Mutating a Nanobody Against an SKP1-like Plant Protein

Target, an SKP1-like protein from flowering plants: MASTSKKIMLRSSDGEAFEVEEAVAVESQTIKHMIEDDCADNEIPVPNVTSKILAKVLEYCKKHVDAAADKEKIPEDDLKVWDADFVKVDQNTLFDLILAANYLNIKSLLDLTCQTVAEMIKGKTPEEIRKTFNIKNDFTPEEEEEVRRENQWAFE
Starting binder, a nanobody: QVQLVETGGGLVQAGGSLRLSCVASGGTSRIFAQGWFRQAPGKERDFVAGINIDDGSTYYQDSVKGRFTISRDNAKNTVYLQMNSLKPEDTAVYYCKALVLNPRNPGLFDGVWGRGTLVTVSS

Predicted structure:
């Protein structure tokens, strides 16, 4: 059984190493399972997450581990304010965080980031959403009309 | 991957009631909205009812309004369709659908379908 002082070495997709406490690393169920399979003797590769995004993911995990350990130092209301500020990032970073949280299976981070996107698109048409996020529309007119008809029920 | 499983279909007499359930698993944080669709023999799949997961807003096809109620139990990741005052015209395979956030999709959402559950309303 690992102690709270045990360190885990992670390597991002672009080659940067991160040394973190095991308690922080296991906020990711994906990394937790790798540690449980005795894969922690060497560094654990994180092949789908860049160093920029991994740093932000680990910042989130560290904050939440610390808050759980000392609720008087980091009250729940202060943590909610911190989370709201954490997702004040550019949209590409927000999307990269969603992809990273999904890959790493960090449910609380995935909930936070997906909720943030849901709030950003509330009341917008699909065209307004594409403009808000600068998403290229690769659909043909026929594909766009079909997607619009199939999904319209969710946007009214 | 998000997966959806419908249950609750069956044979019921006109005027009766059924409750359909749709249980979601696998990455459910990414579900933006869920809905029910139905397909009668020889017909296209038609919208029945929908629910936005974020704010709980609901939407209904006119022909079922007042008879059908969509609801969600967030703790169970389950969406329900309560069908009352059933008519033979409601006979169809009922499908659950989810719109799942995917930042890699140009449309932002993937549509995910369940396998369907048959509802037969006898006269």
């Amino acid at each position: 059984m690992a102690s709270t002082s045990k360190k885990i070495m992670l390597r991002s997709s672009d080659g940067e190493a991160f040394e973190v406490e095991e308690a922080v690393a296991v906020e990711s169920q994906t990394i937790k399972h790798m540690i449980e399979d005795d894969c922690a003797d060497n560094e654990i590769p994180v092949p789908n997450v860049t160093s920029k995004i991994l740093a932000k993911v680990l910042e989130y995990c560290k904050k939440h581990v610390d808050a759980a350990a000392d609720k008087e130092k980091i009250p729940e209301d202060d943590l909610k304010v911190w989370d709201a500020d954490f997702v004040k990032v550019d949209q590409n970073t927000l999307f990269d965080l969603i992809l990273a949280a999904n890959y790493l299976n960090i449910k609380s981070l995935l909930d936070l980031t997906c909720q943030t996107v849901a709030e950003m698109i509330k009341g917008k048409t699909p065209e307004e959403i594409r403009k808000t996020f600068n998403i290229k529309n690769d659909f043909t007119p026929e594909e766009e009309e079909e997607v619009r008809r199939e999904n319209q029920w969710a946007f009214e | 991957q998000v997966q959806l499983v419908e249950t609750g279909g069956g044979l019921v007499q006109a005027g009766g009631s059924l409750r359909l359930s749709c249980v979601a698993s696998g990455g459910t944080s990414r579900i933006f909205a869920q809905g029910w669709f139905r397909q009668a023999p020889g017909k296209e799949r038609d919208f029945v009812a929908g629910i936005n997961i974020d704010d709980g807003s609901t939407y209904y096809q006119d022909s079922v309004k007042g008879r059908f109620t969509i609801s969600r139990d967030n703790a169970k990741n389950t969406v329900y369709l309560q069908m009352n005052s059933l008519k033979p015209e409601d006979t169809a395979v009922y499908y659950c659908k989810a719109l799942v956030l995917n930042p890699r999709n140009p449309g932002l959402f993937d549509g995910v379908w369940g396998r369907g559950t048959l509802v037969t309303v006898s006269s």

SKP1 proteins are adaptors that link F-box proteins to the rest of a ubiquitin ligase. The site lay near the end of the target chain. It combined a greasy helical surface (F95, I98, L99, L110, C114, V117, A118, I121) with a tail containing N151, W153, A154 and F155, and charged residues such as D111, E119 and K122 lay among them. In the starting model, all three binder loops (CDR1, CDR2 and CDR3) touched this surface, while framework residues F37 and F47 packed against the target's W153. Residues are numbered sequentially along each chain, not by an antibody scheme.

Structures and outcomes alike were computed, by comparing modeled interfaces, and nothing was measured; whether any of these nanobodies really binds is unknown. Each variant was compared with the reference, the best design so far, which at first was the starting binder.

1. The first variant carried R to G at position 30 and Q to M at position 34, both in CDR1. R30 had packed against the target's L110 and C114, while Q34 had only grazed W153. The variant was predicted to engage the target far less tightly than the reference did, so the reference stayed. The model found no reliable placement for it, so there are no new contacts to read. Glycine has no side chain with which to replace arginine's contacts, which may have contributed.

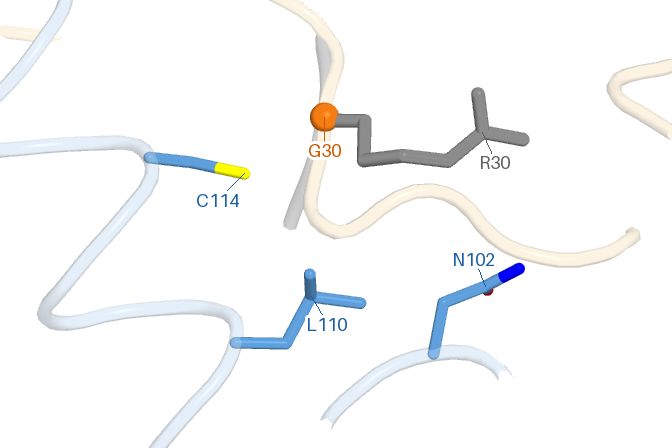
R to G at position 30 near the target's N102, L110 and C114, with the old side chain gray, the new one orange and the target residues blue. Dashes in these pictures mark polar contacts in a single prediction; some don't hold up in repeat predictions, and the text doesn't count them.

2. Next came G to R at position 35 in CDR1 and G to K at position 50 in CDR2. Both glycines had made only slight contact with the target's W153. The modeled complex suggested that the pair left binding about unchanged, and the reference was kept. R35 now packed on W153 and A154, and K50 hydrogen-bonded to the backbone of W153. Elsewhere, however, S29 lost its hydrogen bond to the target's K107, and A33 and D54 lost packing. The gains and losses probably offset each other.

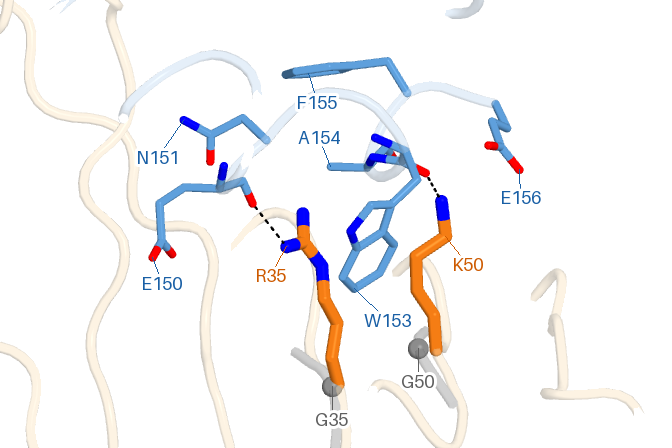
G to R at position 35 and G to K at position 50, beside the target's W153 and A154.

3. This variant combined A to I at position 33 in CDR1 with L to V at position 101 and Y for L at position 108, both in CDR3. A33 had packed on the target's W153 and A154, L101 on C114 and V117, and L108 on F95 and I135. Once these mutations were made, the binder was predicted to grip the target far more loosely than the reference, which was retained. No dependable pose emerged. All three replacements changed side-chain size at packed positions, a plausible source of trouble, but the three cannot be separated.

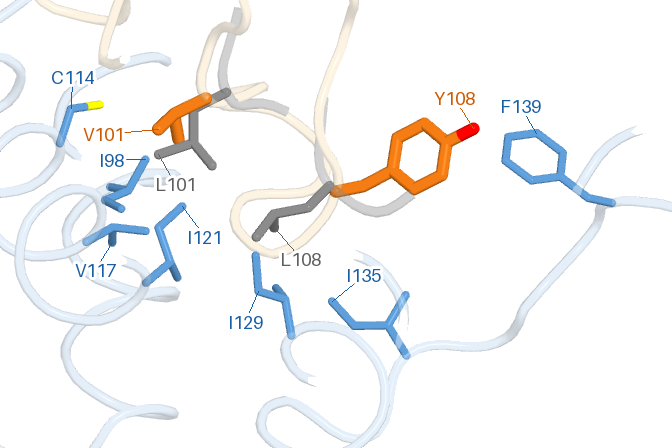
L to V at position 101 and L to Y at position 108, near target residues including C114, V117 and I135.

4. Here F became W at position 32 in CDR1, and K became R at position 97 in CDR3. F32 had packed on the target's A118, I121, A154 and F155; K97 had hydrogen-bonded to the backbone of E150. With both introduced, the prediction was looser binding, and the reference stood. W32 kept A118, I121 and F155 but lost A154. R97 formed a salt bridge with E150 and a hydrogen bond to N151, so the added polar contacts evidently did not compensate. The larger tryptophan may have fitted less well.

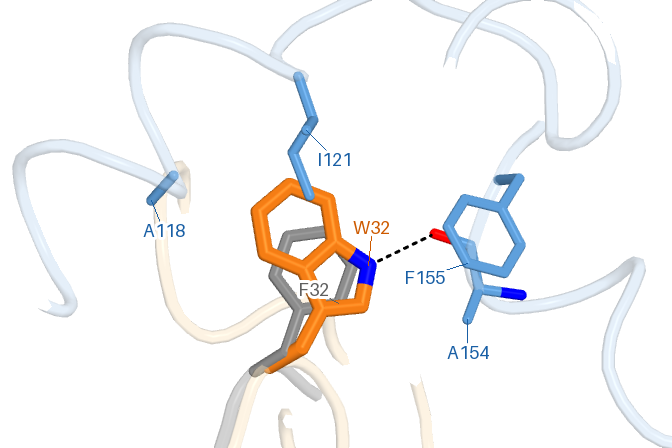
F to W at position 32, beside the target's A118, I121, A154 and F155.

5. The mutations were G to I at position 50 in CDR2 and P to L at position 103 in CDR3. G50 had scarcely met the target's W153, whereas P103 had packed on F95, I98 and L99. Benchmarked against the reference, the variant ranked far lower for predicted binding and was not carried forward. The model gave no trustworthy arrangement. Both new side chains are greasy, so lost hydrophobicity is an unlikely cause; the contacts do not explain the result.

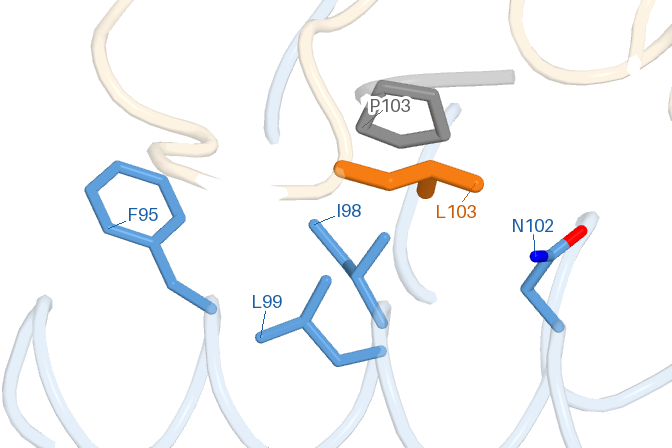
P to L at position 103, beside the target's F95, I98, L99 and N102.

6. F to M at position 32 in CDR1 was paired with F to E at position 109 in CDR3. F32 had covered the target's A118, I121, A154 and F155, and F109 had packed on I121 and F155. The variant was predicted to engage the target much less tightly than the reference, which remained in place. Its pose could not be trusted. A negative charge at 109 would suit greasy I121 and F155 poorly, a likely but unisolated contributor.

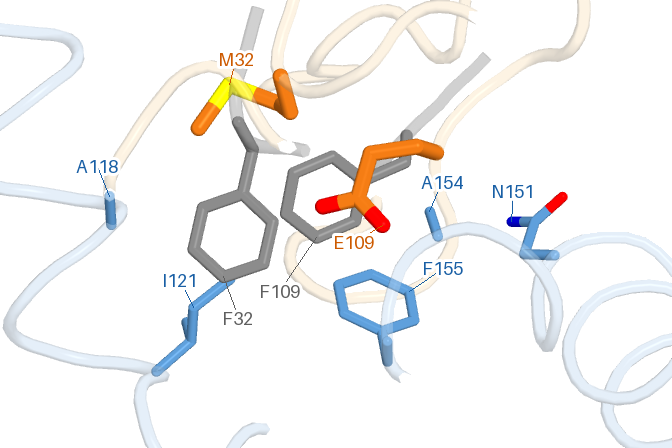
F to M at position 32 and F to E at position 109, near the target's A118, I121, A154 and F155.

7. F to Y at position 32 in CDR1 was joined by G to H at position 111 in CDR3. F32 had the contacts just described, and G111 had no steady contact with the target. The modeled complex suggested that the pair tightened binding, and this variant became the new reference. Y32 still packed on the target's A118, I121 and F155, though not A154, and H111 hydrogen-bonded to N151. L99 lost its packing on W153. Tyrosine's retained aromatic ring and histidine's new polar contact may both have helped; neither was tested alone.

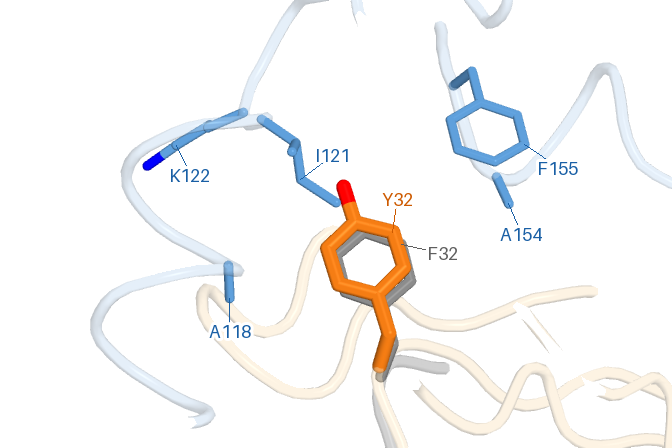
F to Y at position 32, beside the target's A118, I121, K122, A154 and F155.

8. On the new reference, R became F at position 30 and G became F at position 35, both in CDR1. R30 packed on the target's L110 and C114; G35 lightly touched W153. Once both were made, the binder was predicted to hold the target far more loosely than the reference, which was kept. With no reliable pose, the cause stays open, though phenylalanine lacks arginine's charge and polar reach.

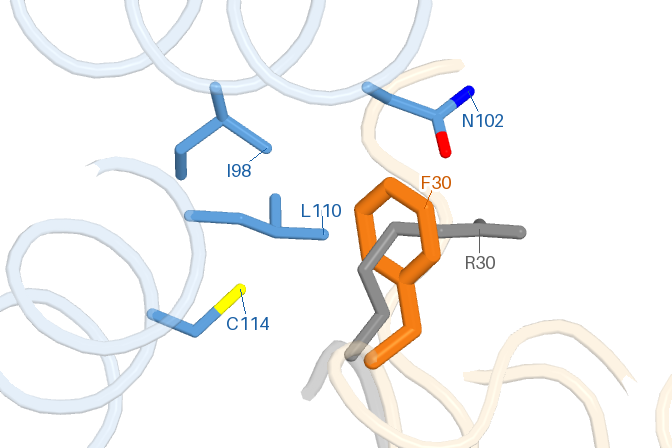
R to F at position 30, beside the target's I98, N102, L110 and C114.

9. P to L at position 103 returned, now with L to D at position 108, also in CDR3. P103 packed on the target's F95, I98 and L99, and L108 on F95, F133 and I135. With these introduced, far looser binding was predicted, and the reference stayed. L103 now met only N102, and D108 barely reached I135. R30 also lost L110 and C114. A charged aspartate probably suited the greasy pocket around F95 and F133 badly.

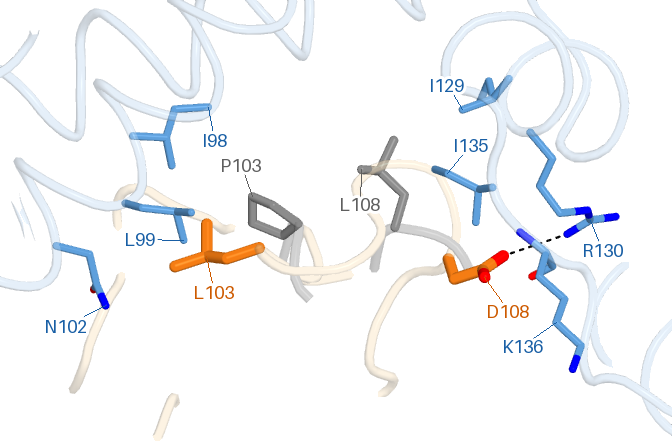
P to L at position 103 and L to D at position 108, near target residues including L99, N102 and I135.

10. Y to Q at position 59 in CDR2 was combined with L to P at position 99 in CDR3. Y59 packed on the target's W153, and L99 on N151 and F155. Benchmarked against the reference, the variant ranked far lower for predicted binding and was dropped. No confident placement was obtained. Glutamine lacks the aromatic ring that had faced W153, and proline is rigid; either could have contributed.

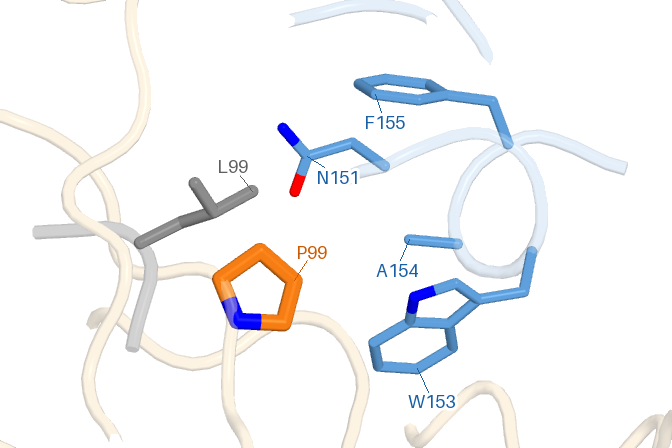
L to P at position 99, beside the target's N151, W153, A154 and F155.

11. The mutations were G to N at position 50 in CDR2 and F to Y at position 109 in CDR3. G50 just touched the target's W153; F109 packed on I121 and F155. The variant was predicted to engage the target far less tightly than the reference, which was retained. N50 gained packing on W153 and a hydrogen bond to its backbone, but the whole binder shifted, and Y109 kept only faint contact with I129 and N151. Tyrosine's added polar group may have been unwelcome between I121 and F155.

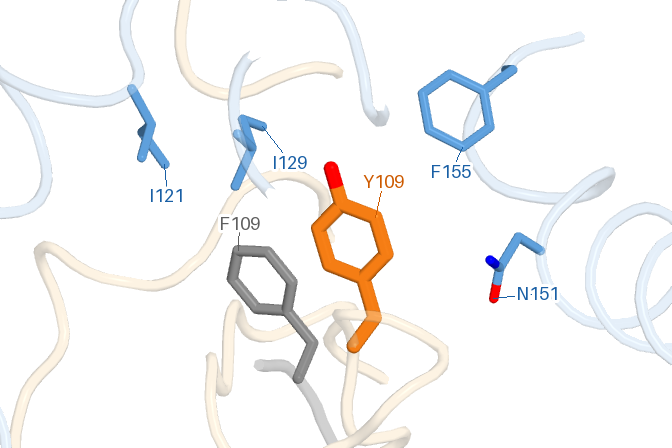
F to Y at position 109, beside the target's I121, I129, N151 and F155.

12. Y became S at position 32 in CDR1, and G became L at position 50 in CDR2. Y32 packed on the target's A118, I121 and F155, while G50 brushed W153. The modeled complex suggested that the pair loosened binding greatly, and the reference was unchanged. The pose was unreliable. Serine is too small to replace tyrosine's aromatic packing, a reasonable partial explanation.

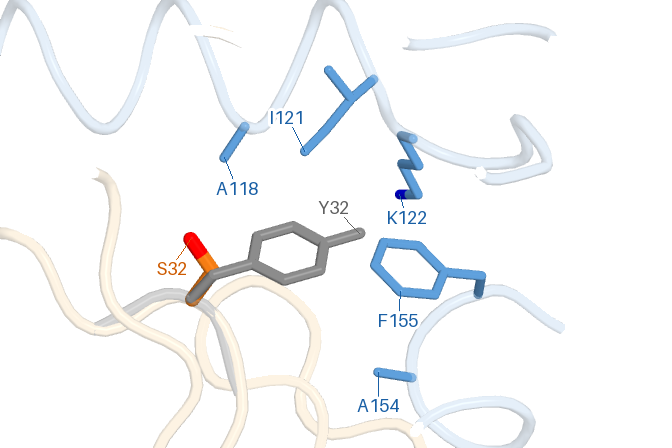
Y to S at position 32, with the variant laid onto the earlier design's pose, near the target's A118, I121 and F155.

13. Two CDR1 mutations followed: R to G at position 30 and Y to R at position 32. R30 packed on the target's L110 and C114, and Y32 on A118, I121 and F155. Once they were made, the binder was predicted to grip far more loosely than the reference, which stood. Again no firm pose resulted. A positive charge at 32 would be a poor match for that greasy patch, though the loss of R30 may also have counted.

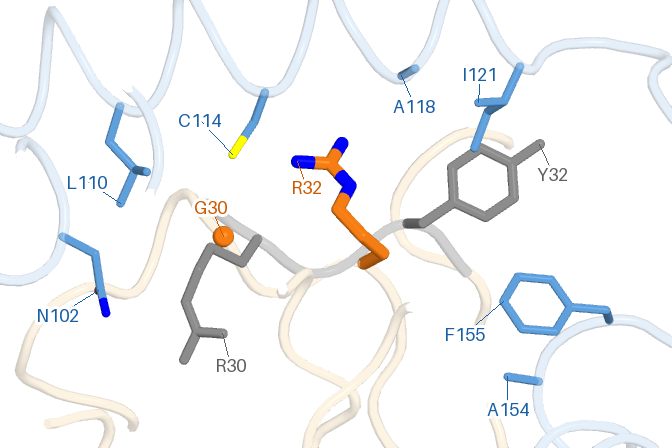
R to G at position 30 and Y to R at position 32, near target residues including L110, C114, A118 and I121.

14. In CDR2, N became R at position 52 and D became Y at position 54. N52 had only slight contact with the target's A154. D54 packed on A118 but sat close to E119, which carries the same negative charge. With both introduced, tighter binding was predicted, and this variant became the reference. R52 packed on A154, and Y54 spread over Q115, A118, E119 and K122. Removing the like charge beside E119 probably helped, though R52 may share the credit.

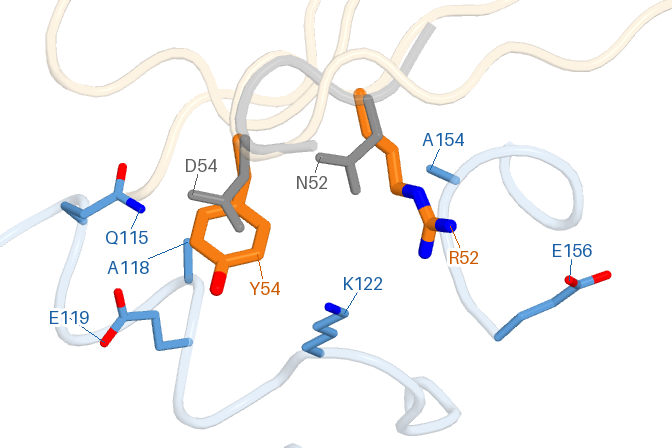
N to R at position 52 and D to Y at position 54, near the target's Q115, A118, E119, K122 and A154.

15. This variant had Y to W at position 59 in CDR2, and L to Q at position 101 and F to L at position 109 in CDR3. Y59 packed on the target's W153, L101 on C114 and V117, and F109 on I121 and F155. Benchmarked against the reference, it ranked lower for predicted binding and was not adopted. W59 and Q101 kept their packing and added hydrogen bonds to the backbones of W153 and C114, respectively. L109, however, lost I121, and R30 lost its hydrogen bond to N102. Leucine's smaller, non-aromatic side chain may have filled the space less well.

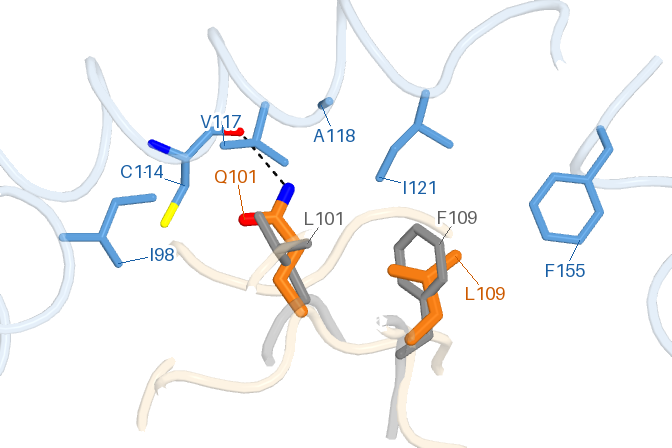
L to Q at position 101 and F to L at position 109, near target residues including C114, V117, I121 and F155.

16. G to R at position 35 in CDR1, Y to E at position 54 in CDR2 and R to L at position 104 in CDR3 were made together. G35 grazed the target's W153, Y54 packed on Q115, A118, E119 and K122, and R104 packed on L99. The variant was predicted to engage the target far less tightly than the reference, which remained. The binder shifted: E54 kept K122 and hydrogen-bonded to the backbone of G123, but lost its other three partners, and S29 lost hydrogen bonds to K107 and D111. R35 and L104 both gained contacts, so the lost ones may have mattered more.

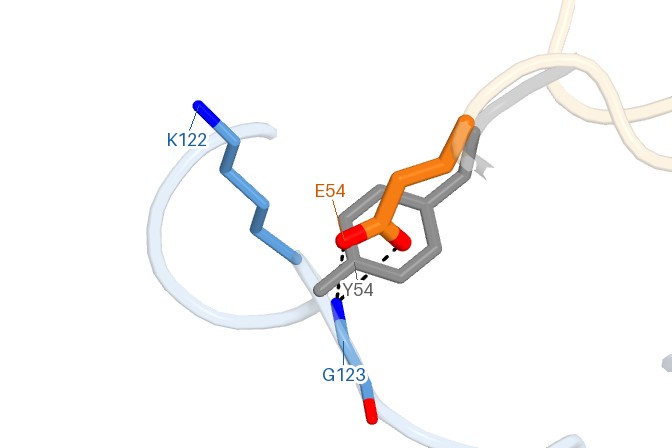
Y to E at position 54, with the old binder laid onto the new pose, beside the target's K122 and G123.

17. The mutations were Y to I at position 54 in CDR2, and L to K at position 99 and H to N at position 111 in CDR3. Y54 had the four partners just listed, L99 packed on the target's F155, and H111 barely touched N151. The modeled complex suggested that the three tightened binding, and the variant became the reference. I54 kept A118, E119 and K122. K99 hydrogen-bonded to N151 and packed on W153, A154 and F155, whereas N111 made no steady contact. The new contacts at 99 are the likeliest source of the gain, although the three mutations were not separated.

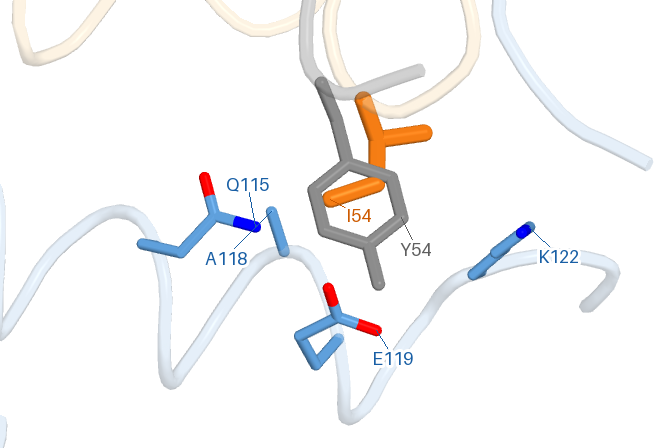
Y to I at position 54, beside the target's Q115, A118, E119 and K122.

This last variant was the best overall, and its predicted binding was far tighter than the starting binder's. It carried Y32, R52, I54, K99 and N111.

Final binder: QVQLVETGGGLVQAGGSLRLSCVASGGTSRIYAQGWFRQAPGKERDFVAGIRIIDGSTYYQDSVKGRFTISRDNAKNTVYLQMNSLKPEDTAVYYCKAKVLNPRNPGLFDNVWGRGTLVTVSS

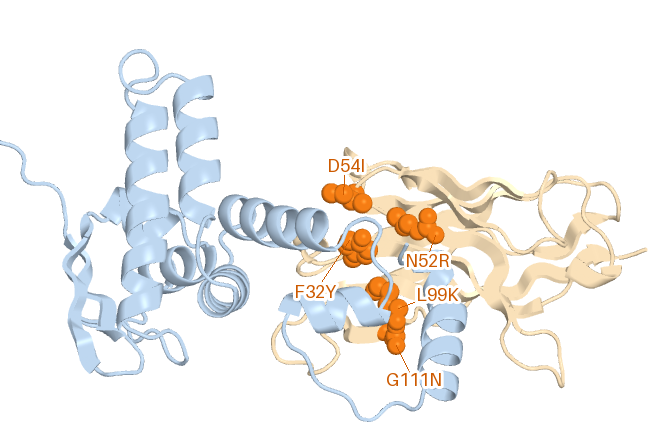
The whole final complex, with the target pale blue, the binder pale orange and the side chains that differ from the start shown as orange spheres.

What does this target want from a binder? Every variant carried more than one mutation, so these lessons describe what the predictions favor, not proven single effects. At position 32, they favor an aromatic ring of moderate size against the target's A118, I121 and F155: Y was in a variant that gained, while W, M, S and R were all in variants that lost. Position 109 appears to need F against I121 and F155, since E, Y and L all came with losses. At position 30, arginine is best kept near N102, L110 and C114, as neither G nor F did well. Along the greasy helical surface, P103, L101 and L108 are best left alone; in particular, charge at 108 looks unsuitable.

Around W153, Y59 is a sound choice, and bulky greasy residues at position 50 are best avoided. Position 54 favors an uncharged side chain that can pack on A118 and K122, such as Y or I, over an acid near E119. Positions 52 and 99 tolerate, and may reward, long positively charged side chains that reach the tail: R52 to A154 and the backbones of Q152 and W153, and K99 to N151 and its neighbors. Finally, a new hydrogen bond is no guarantee of a gain if the binder loses packing elsewhere.